The target is a lipocalin-like domain-containing protein from Siphonobacter: MKKSLMLLALSAAFIFGCKKDDDNTNDGGTNNTKAALIKTWQSQSVVAYDVNSVIKQLPIYARGGSANLYDFGSFSVTFKSDGTFQRNDLDGANTTGTWALASDNKTITMTSTSGAVLKYSAESVTDKTATFKYILNVKNPTGIDAQIIDKAKSLGSPVQDGAYLNLVVTPK

The starting design is a 77-residue minibinder with three helices: QLSEEEEKEAAKELVQYLKEIQEIFESDGSIEDQIKDIKKKLKKLEKKAKKEGSDPKLEFAIKILKSFLSFLEVKQQ

Co-folded model of the target and the binder:
């Protein structure tokens, strides 16, 4: 049955076309996801999913959009070949530490210098775009989690466990 | 200060607006169809705000519709 069959289920690869994946196959080799990740990524669009029982999809940000709910323009994440990362969050925090891509070529784990762990699921990655799924930490929100959750609460829109963001990113 | 009952009523009105917005996106329509439907709903809610005076729930629903429209228009290019 049709629950949340919105075409706004916005993986970056689908929105920007499948041709980018084919280019990665020809020049970077098939399954060279780790090498493609090694760059600085900035937000192109952000959509929240499964926010609560009513809000199944909620566009947050599109670069160049005239009516964004949150400005993700300053968000970025850099993955380096030496195994380190840097991330600029919406609260102005600059977080650094180590990163790893799991053997599934999807799970990205970032461990900050303070020991905090954050994970993305890399739903798609090419040299030109990626889609990172980020499950909001609703129970202990910090950074981007807290800003979205607090704003949603102030407007009477609670955020349930399992709510997630799809971050479509492009090279900076 | 809002009573508990007034806060519950405000939440119900917001839920109704949000359900109507989500129903636009539950269709199997194209991006062009979704833009058309969003514009129609936005026009209706903006007229309601002018006639009845805006409230926070209606303002949020309008803001969400504008966000969807903005997002789809960027995507359509």
């Amino acid at each position: 049955m049709k629950k949340s069959l919105m075409l706004l289920a916005l993986s970056a690869a689908f929105i920007f076309g499948c041709k980018k994946d084919d280019d990665n196959t020809n020049d970077g080799g098939t399954n060279n996801t780790k090498a493609a990740l090694i760059k600085t990524w900035q937000s192109q669009s952000v959509v929240a999913y499964d926010v609560n029982s009513v809000i199944k999809q909620l566009p947050i940000y599109a670069r160049g959009g005239s009516a964004n709910l949150y400005d993700f323009g300053s968000f970025s994440v850099t993955f380096k070949s030496d195994g380190t990362f840097q991330r600029n969050d919406l609260d102005g925090a600059n977080t650094t530490g180590t990163w790893a891509l799991a053997s599934d070529n999807k799970t990205i784990t970032m461990t900050s210098t303070s020991g905090a762990v954050l994970k993305y699921s890399a739903e798609s990655v090419t040299d030109k775009t990626a889609t990172f799924k980020y499950i909001l930490n609703v129970k202990n929100p910090t950074g981007i989690d807290a800003q979205i959750i607090d704003k949603a609460k102030s407007l009477g829109s609670p955020v349930q466990d399992g709510a997630y963001l799809n971050l479509v990113v492009t090279p900076k | 200060q809002l009573s508990e009952e007034e806060e519950k009523e405000a939440a119900k009105e917001l839920v109704q607006y949000l359900k109507e917005i989500q129903e636009i996106f539950e269709s199997d329509g194209s991006i062009e169809d979704q833009i058309k439907d969003i514009k129609k709903k936005l026009k209706k809610l903006e007229k309601k705000a002018k006639k009845e005076g805006s409230d926070p729930k209606l303002e949020f629903a309008i803001k969400i519709l504008k966000s969807f429209l903005s997002f789809l228009e960027v995507k359509q290019q």

The site centers on the target's strand and loop residues from Val54 to Leu69, flanked by Val47 and a helix carrying Lys151 and Leu155. The binder meets it with its first and third helices. All structures and binding outcomes here come from calculation, and none has been measured. Each design adds swaps to the reference, the best binder so far, which is initially the starting design.

The first design combines Lys63Glu, Ser67Asn and Phe71Tyr, and is predicted to be neutral. Glu63 removes a positive charge near target Lys151 and rests against target Leu69. Asn67 keeps serine's hydrogen bond to the target's Pro59 backbone and adds one to Leu69, while Tyr71 covers target Val47 and Pro59 as phenylalanine does. The pose shifts for no net benefit, and the reference stands.

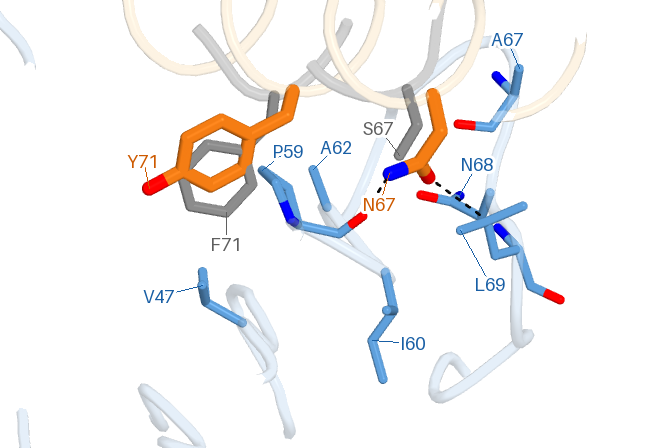
Phe71Tyr and Ser67Asn near target Val47, Pro59 and Leu69, with old side chains gray, new ones orange and target residues blue. The close-ups each come from a single predicted structure, whose polar contacts are dashed; only those that persist from model to model count as bonds in the text.

Ser70Ala with Leu72Phe gives a large predicted loss. Binder Ser70 hydrogen-bonds to the backbone of target Ser66 and Ala67, which alanine's side chain cannot do, whereas binder Leu72 has no consistent partner. The missing hydroxyl is a plausible cause, but the variant cannot be placed reliably on the target.

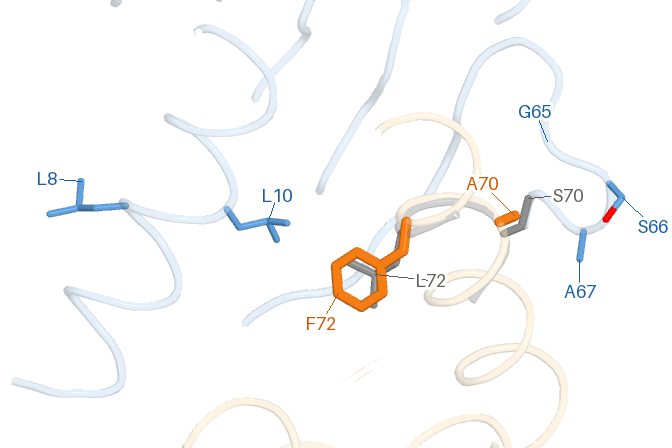
Ser70Ala and Leu72Phe near target Gly65, Ser66 and Ala67.

Gly29Phe, Lys63Tyr and Lys75Ile together are strongly disfavored by the calculation. Phe29 only grazes target Lys3, Tyr63 leans on target Leu69, and position 75 moves from target Ile15 to Ala12. Further contacts form with the target's hydrophobic N-terminal stretch. These do not explain the loss, though replacing a flexible loop glycine could strain the binder.

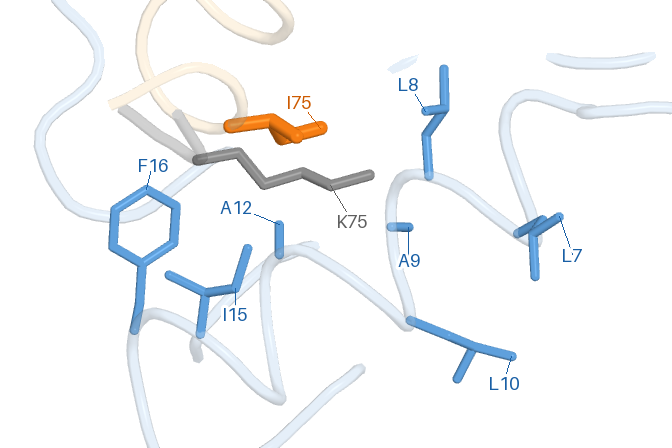
Lys75Ile beside target Ala12 and Ile15.

Pairing Lys57Arg with Phe71Tyr is predicted to be beneficial. The pose shifts, and Tyr71 reaches target Ser45 while keeping the ring against Val47 and Pro59. Tyrosine may suit a hydrophobic patch with a polar edge. Binder position 57 makes no lasting contact before or after, yet tyrosine was also in the neutral first design, so credit stays with the pair. Both swaps enter the reference.

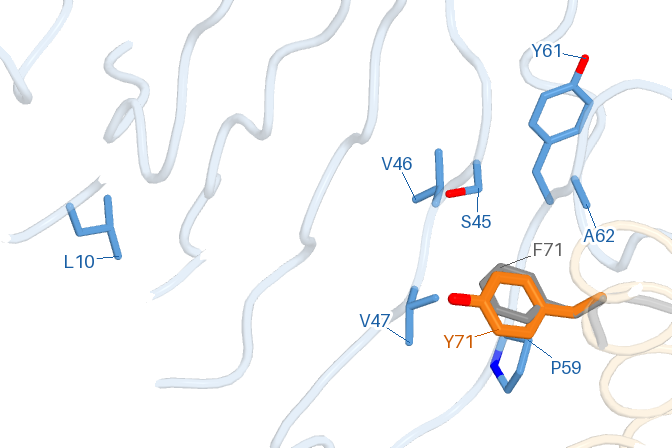
Phe71Tyr with target Ser45, Val47 and Pro59.

Gln22Leu plus Ile64Leu is predicted to be highly damaging. Binder position 64 still touches target Leu58, and position 22 still touches target Ile55. What disappears is glutamine's hydrogen bonding to the backbone of target Lys56 and Gln57, the likelier source of the loss.

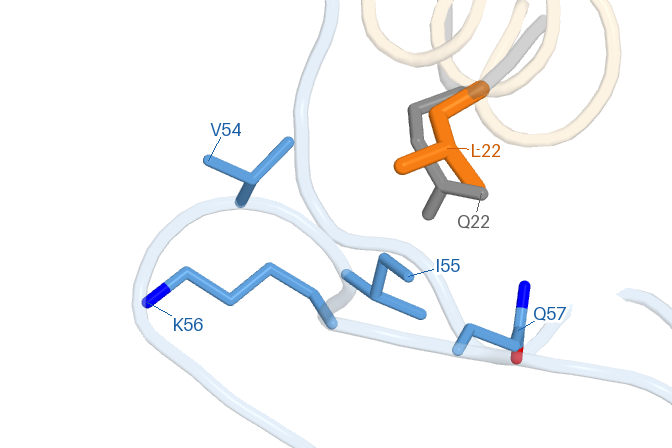
Gln22Leu near target Ile55, Lys56 and Gln57, with the old binder superposed on the new pose.

Asp37Ala and Ile64Met are predicted to be tolerated, leaving the reference unchanged. Position 37, on the second helix, has no regular contact either way. Met64 retains target Leu58 and extends to Ile55, suggesting that this greasy spot accepts more than one hydrophobic shape.

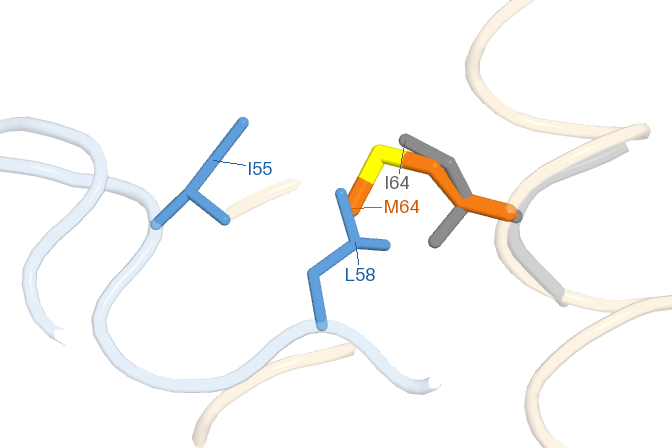
Ile64Met against target Ile55 and Leu58.

A large predicted loss follows from Lys66Ile, Tyr71Ala and Lys75Gln. In the reference, binder Lys66 just brushes target Ala67 and binder Lys75 has no stable partner, while Tyr71 spans target Ser45, Val47 and Pro59. Removing that ring is the natural suspect, although the variant's pose is too uncertain to show it.

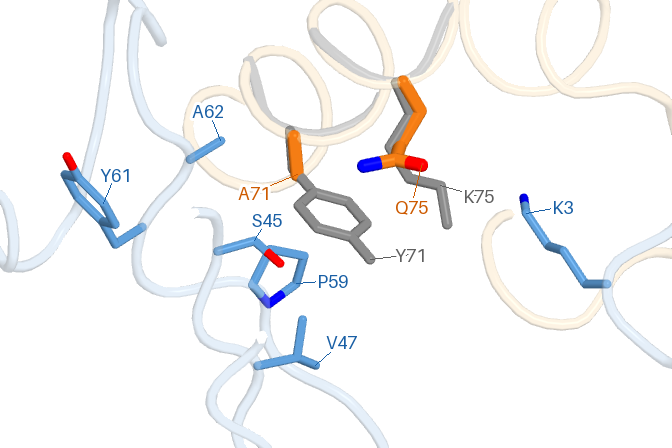
Tyr71Ala and Lys75Gln near target Ser45, Val47 and Pro59, with the variant superposed on the earlier design's pose.

The design with Leu18Phe, Ser67Thr and Tyr71Val is predicted to be severely deleterious. Phe18 trades target Val54 for Leu58 while keeping Ile55. Thr67 hydrogen-bonds to the backbone of target Ala67 instead of Pro59, and Val71 retains only target Ser45. The pose shifts and binder Ser70 loses its hydrogen bonds, so the new contacts apparently fail to replace the original fit.

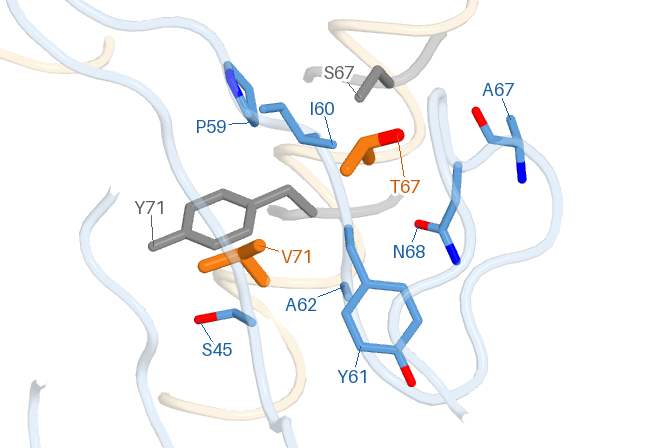
Ser67Thr and Tyr71Val near target Ser45, Pro59 and Ala67.

Glu4Pro, Leu14Phe and Pro56Glu bring a predicted gain. None of the old residues holds the target steadily, and Pro4 does not either. Phe14 now lies against target Leu155, as does binder Glu56, which also forms a salt bridge with target Lys151. Binder Arg57 joins them, touching Leu155 and hydrogen-bonding to its backbone, and binder Phe60 reaches target Leu69. Fuller coverage of the exposed leucine may explain the gain, though no swap is isolated. All three are carried into the reference.

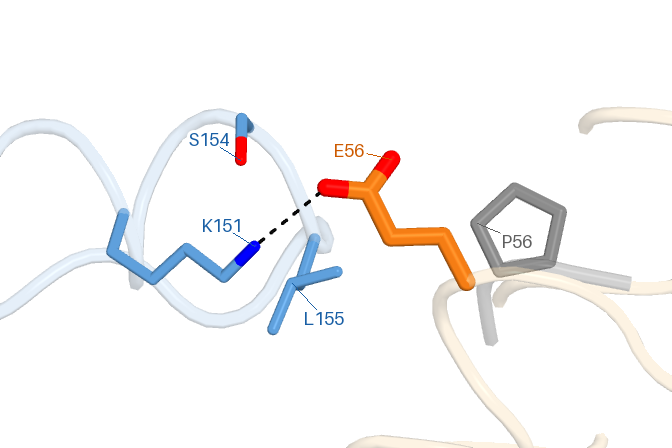
Pro56Glu beside target Lys151, Ser154 and Leu155.

Gln1Ser, Glu5Ala and Glu56Asp are neutral in the calculation and are not kept. Positions 1 and 5 remain out of steady contact. The shorter Asp56 loses the salt bridge to target Lys151 and only skims Leu155, which suggests that the bridge is dispensable.

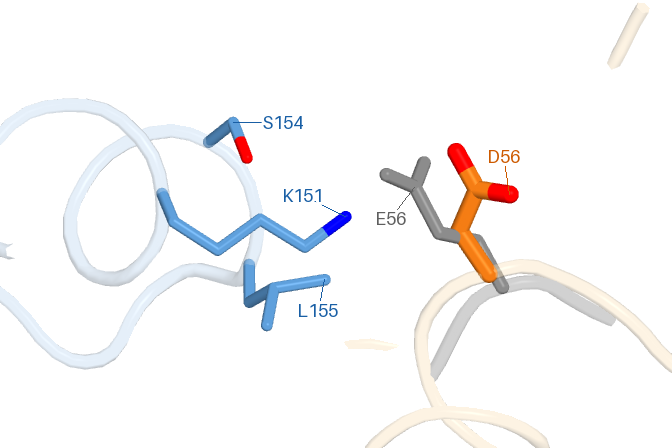
Glu56Asp beside target Lys151, Ser154 and Leu155.

The calculation heavily disfavors Gln22Trp with Tyr71Ile. Trp22 lies over target Lys56 and Gln57 without glutamine's backbone hydrogen bonds, and leaves Ile55. Ile71 keeps target Pro59 and gains Ala62 but gives up Val47, while binder Val74 loses Ala62. Either the missing amide or the missing ring could be responsible.

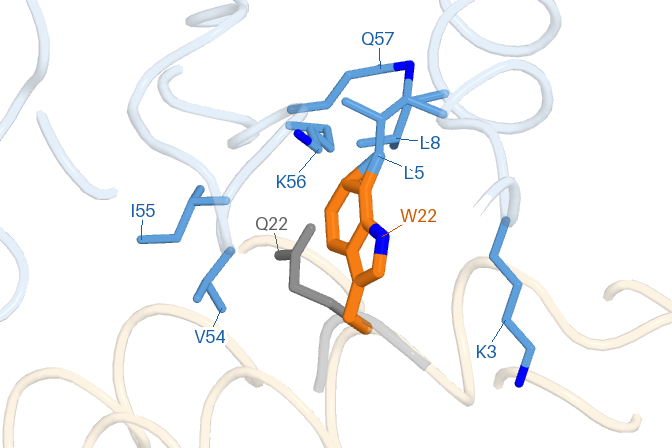
Gln22Trp near target Ile55, Lys56 and Gln57.

Leu18Met, Lys19Tyr and Tyr71Val are predicted to be very damaging. Met18 and Tyr19 preserve their predecessors' contacts with target Ile55 and Val54, respectively. Val71 keeps target Pro59 but no longer reaches Val47. Small additions near the target's helix do not compensate, and the result again points toward a need for a ring at binder position 71.

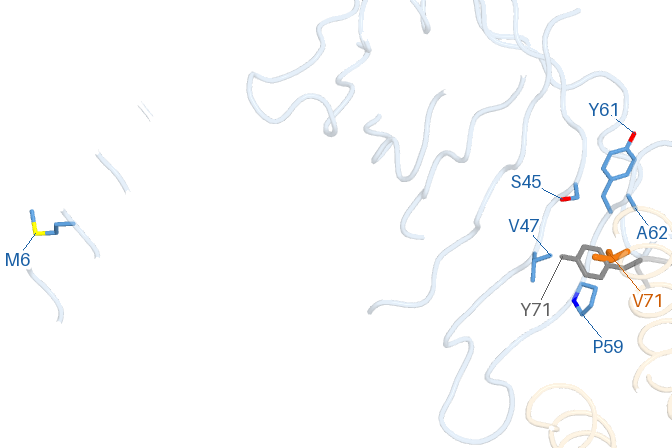
Tyr71Val with target Val47 and Pro59.

Combining Leu18Asp, Arg57Lys and Lys75Tyr produces a steep predicted loss. Asp18 brings charge to a hydrophobic patch, leaving target Ile55 and scarcely meeting Val54. Lys57 lacks arginine's hold on target Leu155, and Tyr75 finds a new partner in the target's Phe14. As the pose shifts, the binder's own Phe14 leaves Leu155, and its Gln22 loses target Ile55 and the bond to Lys56. Several parts of the interface seem to loosen together.

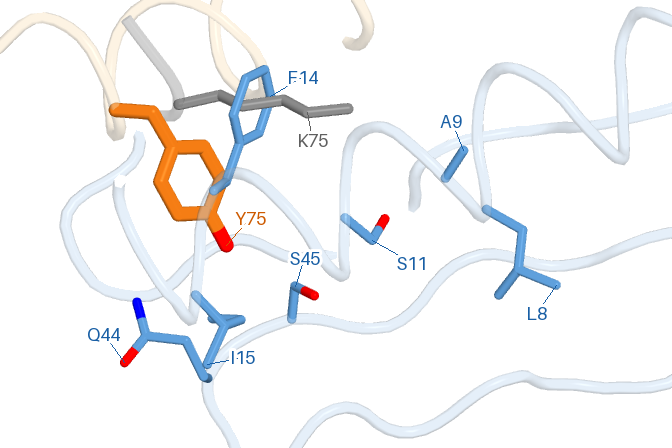
Lys75Tyr near target Phe14 and Ile15.

Ser67Phe with Ser70Ile is predicted to be strongly deleterious. Phe67 spreads across target Pro59 through Ala62, plus Leu10 and Ala67, while Ile70 sits only loosely by target Ser66 and Ala67. Both serines' backbone hydrogen bonds vanish, the pose shifts, and binder Val74 leaves target Ala62. Hydrophobic bulk appears a poor substitute for polar groups facing exposed backbone.

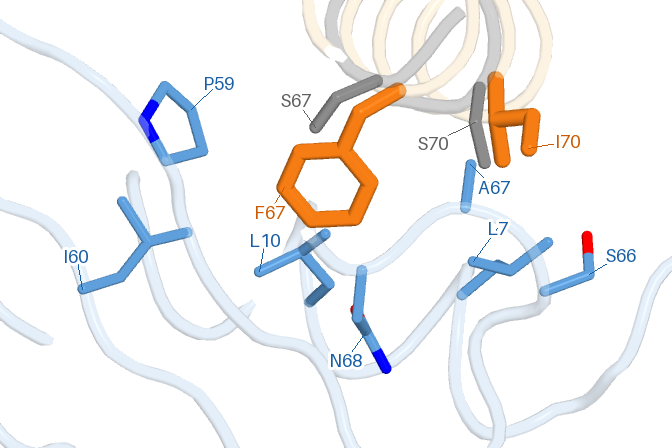
Ser67Phe and Ser70Ile near target Pro59, Ser66 and Ala67, with the old binder superposed on the new pose.

For Gln22Leu and Val74Asn, the predicted loss is large. Leu22 touches target Val54 and Ile55 but cannot hydrogen-bond to the neighboring backbone, and polar Asn74 leaves target Ala62. Binder Ser70 also loses its hydrogen bonds and Tyr71 slips off target Val47, so the damage may arise on both helices.

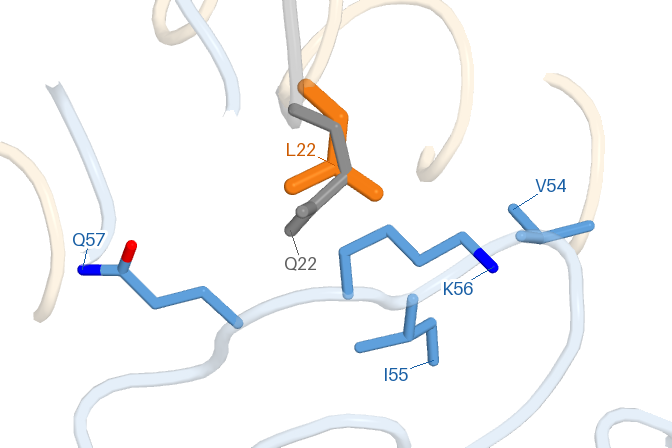
Gln22Leu near target Val54, Ile55, Lys56 and Gln57.

Arg57Lys, Ser67Leu and Tyr71Lys are sharply disfavored by the calculation. They remove the arginine holding target Leu155, the hydroxyl bonded to target Pro59 and the ring over target Val47 and Pro59. No dependable pose emerges, so their separate effects cannot be read.

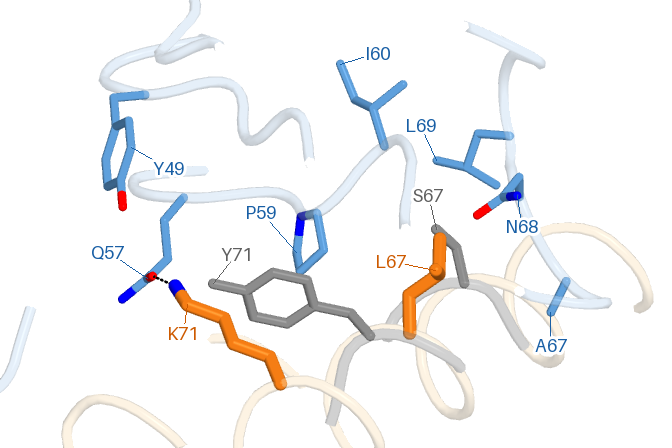
Ser67Leu and Tyr71Lys near target Pro59, Ala67 and Leu69.

The best design overall carries Glu4Pro, Leu14Phe, Pro56Glu, Lys57Arg and Phe71Tyr. It represents a large predicted gain over the start, with a confidently modelled interface: QLSPEEEKEAAKEFVQYLKEIQEIFESDGSIEDQIKDIKKKLKKLEKKAKKEGSDERLEFAIKILKSFLSYLEVKQQ

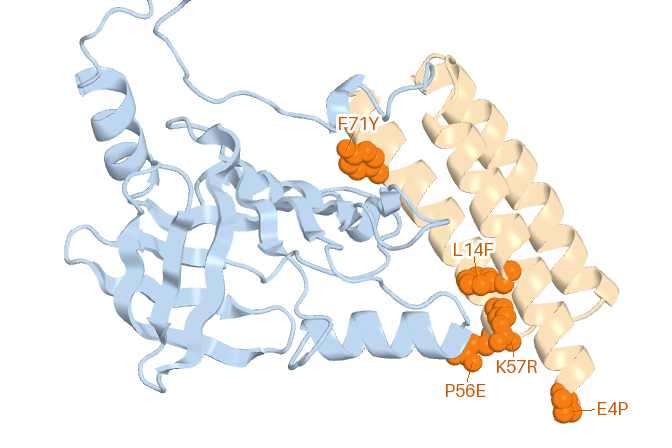
The whole final complex, with the target pale blue, the binder pale orange and side chains that differ from the start shown as orange spheres.

The predictions favor a binder that covers this target's hydrophobic patches and hydrogen-bonds to the backbone between them, although grouped swaps make each position's role an inference. On the binder, they favor an aromatic ring at 71 over target Val47 and Pro59, and hydrophobic side chains at 18, 64 and 74 against target Ile55, Leu58 and Ala62. Binder Phe14, Arg57 and Phe60 gather around target Leu155, while position 56 accepts either glutamate or aspartate. The polar anchors are binder Gln22 for the backbone of target Lys56 and Gln57, serine or possibly asparagine at 67 for that of target Pro59, and binder Ser70 for that of target Ser66 and Ala67.

The calculation disfavors designs that make those anchors hydrophobic, remove the ring at 71, or put charged or polar groups at 18 or 74. New contacts with the target's N-terminal stretch rescue none of the designs that gain them.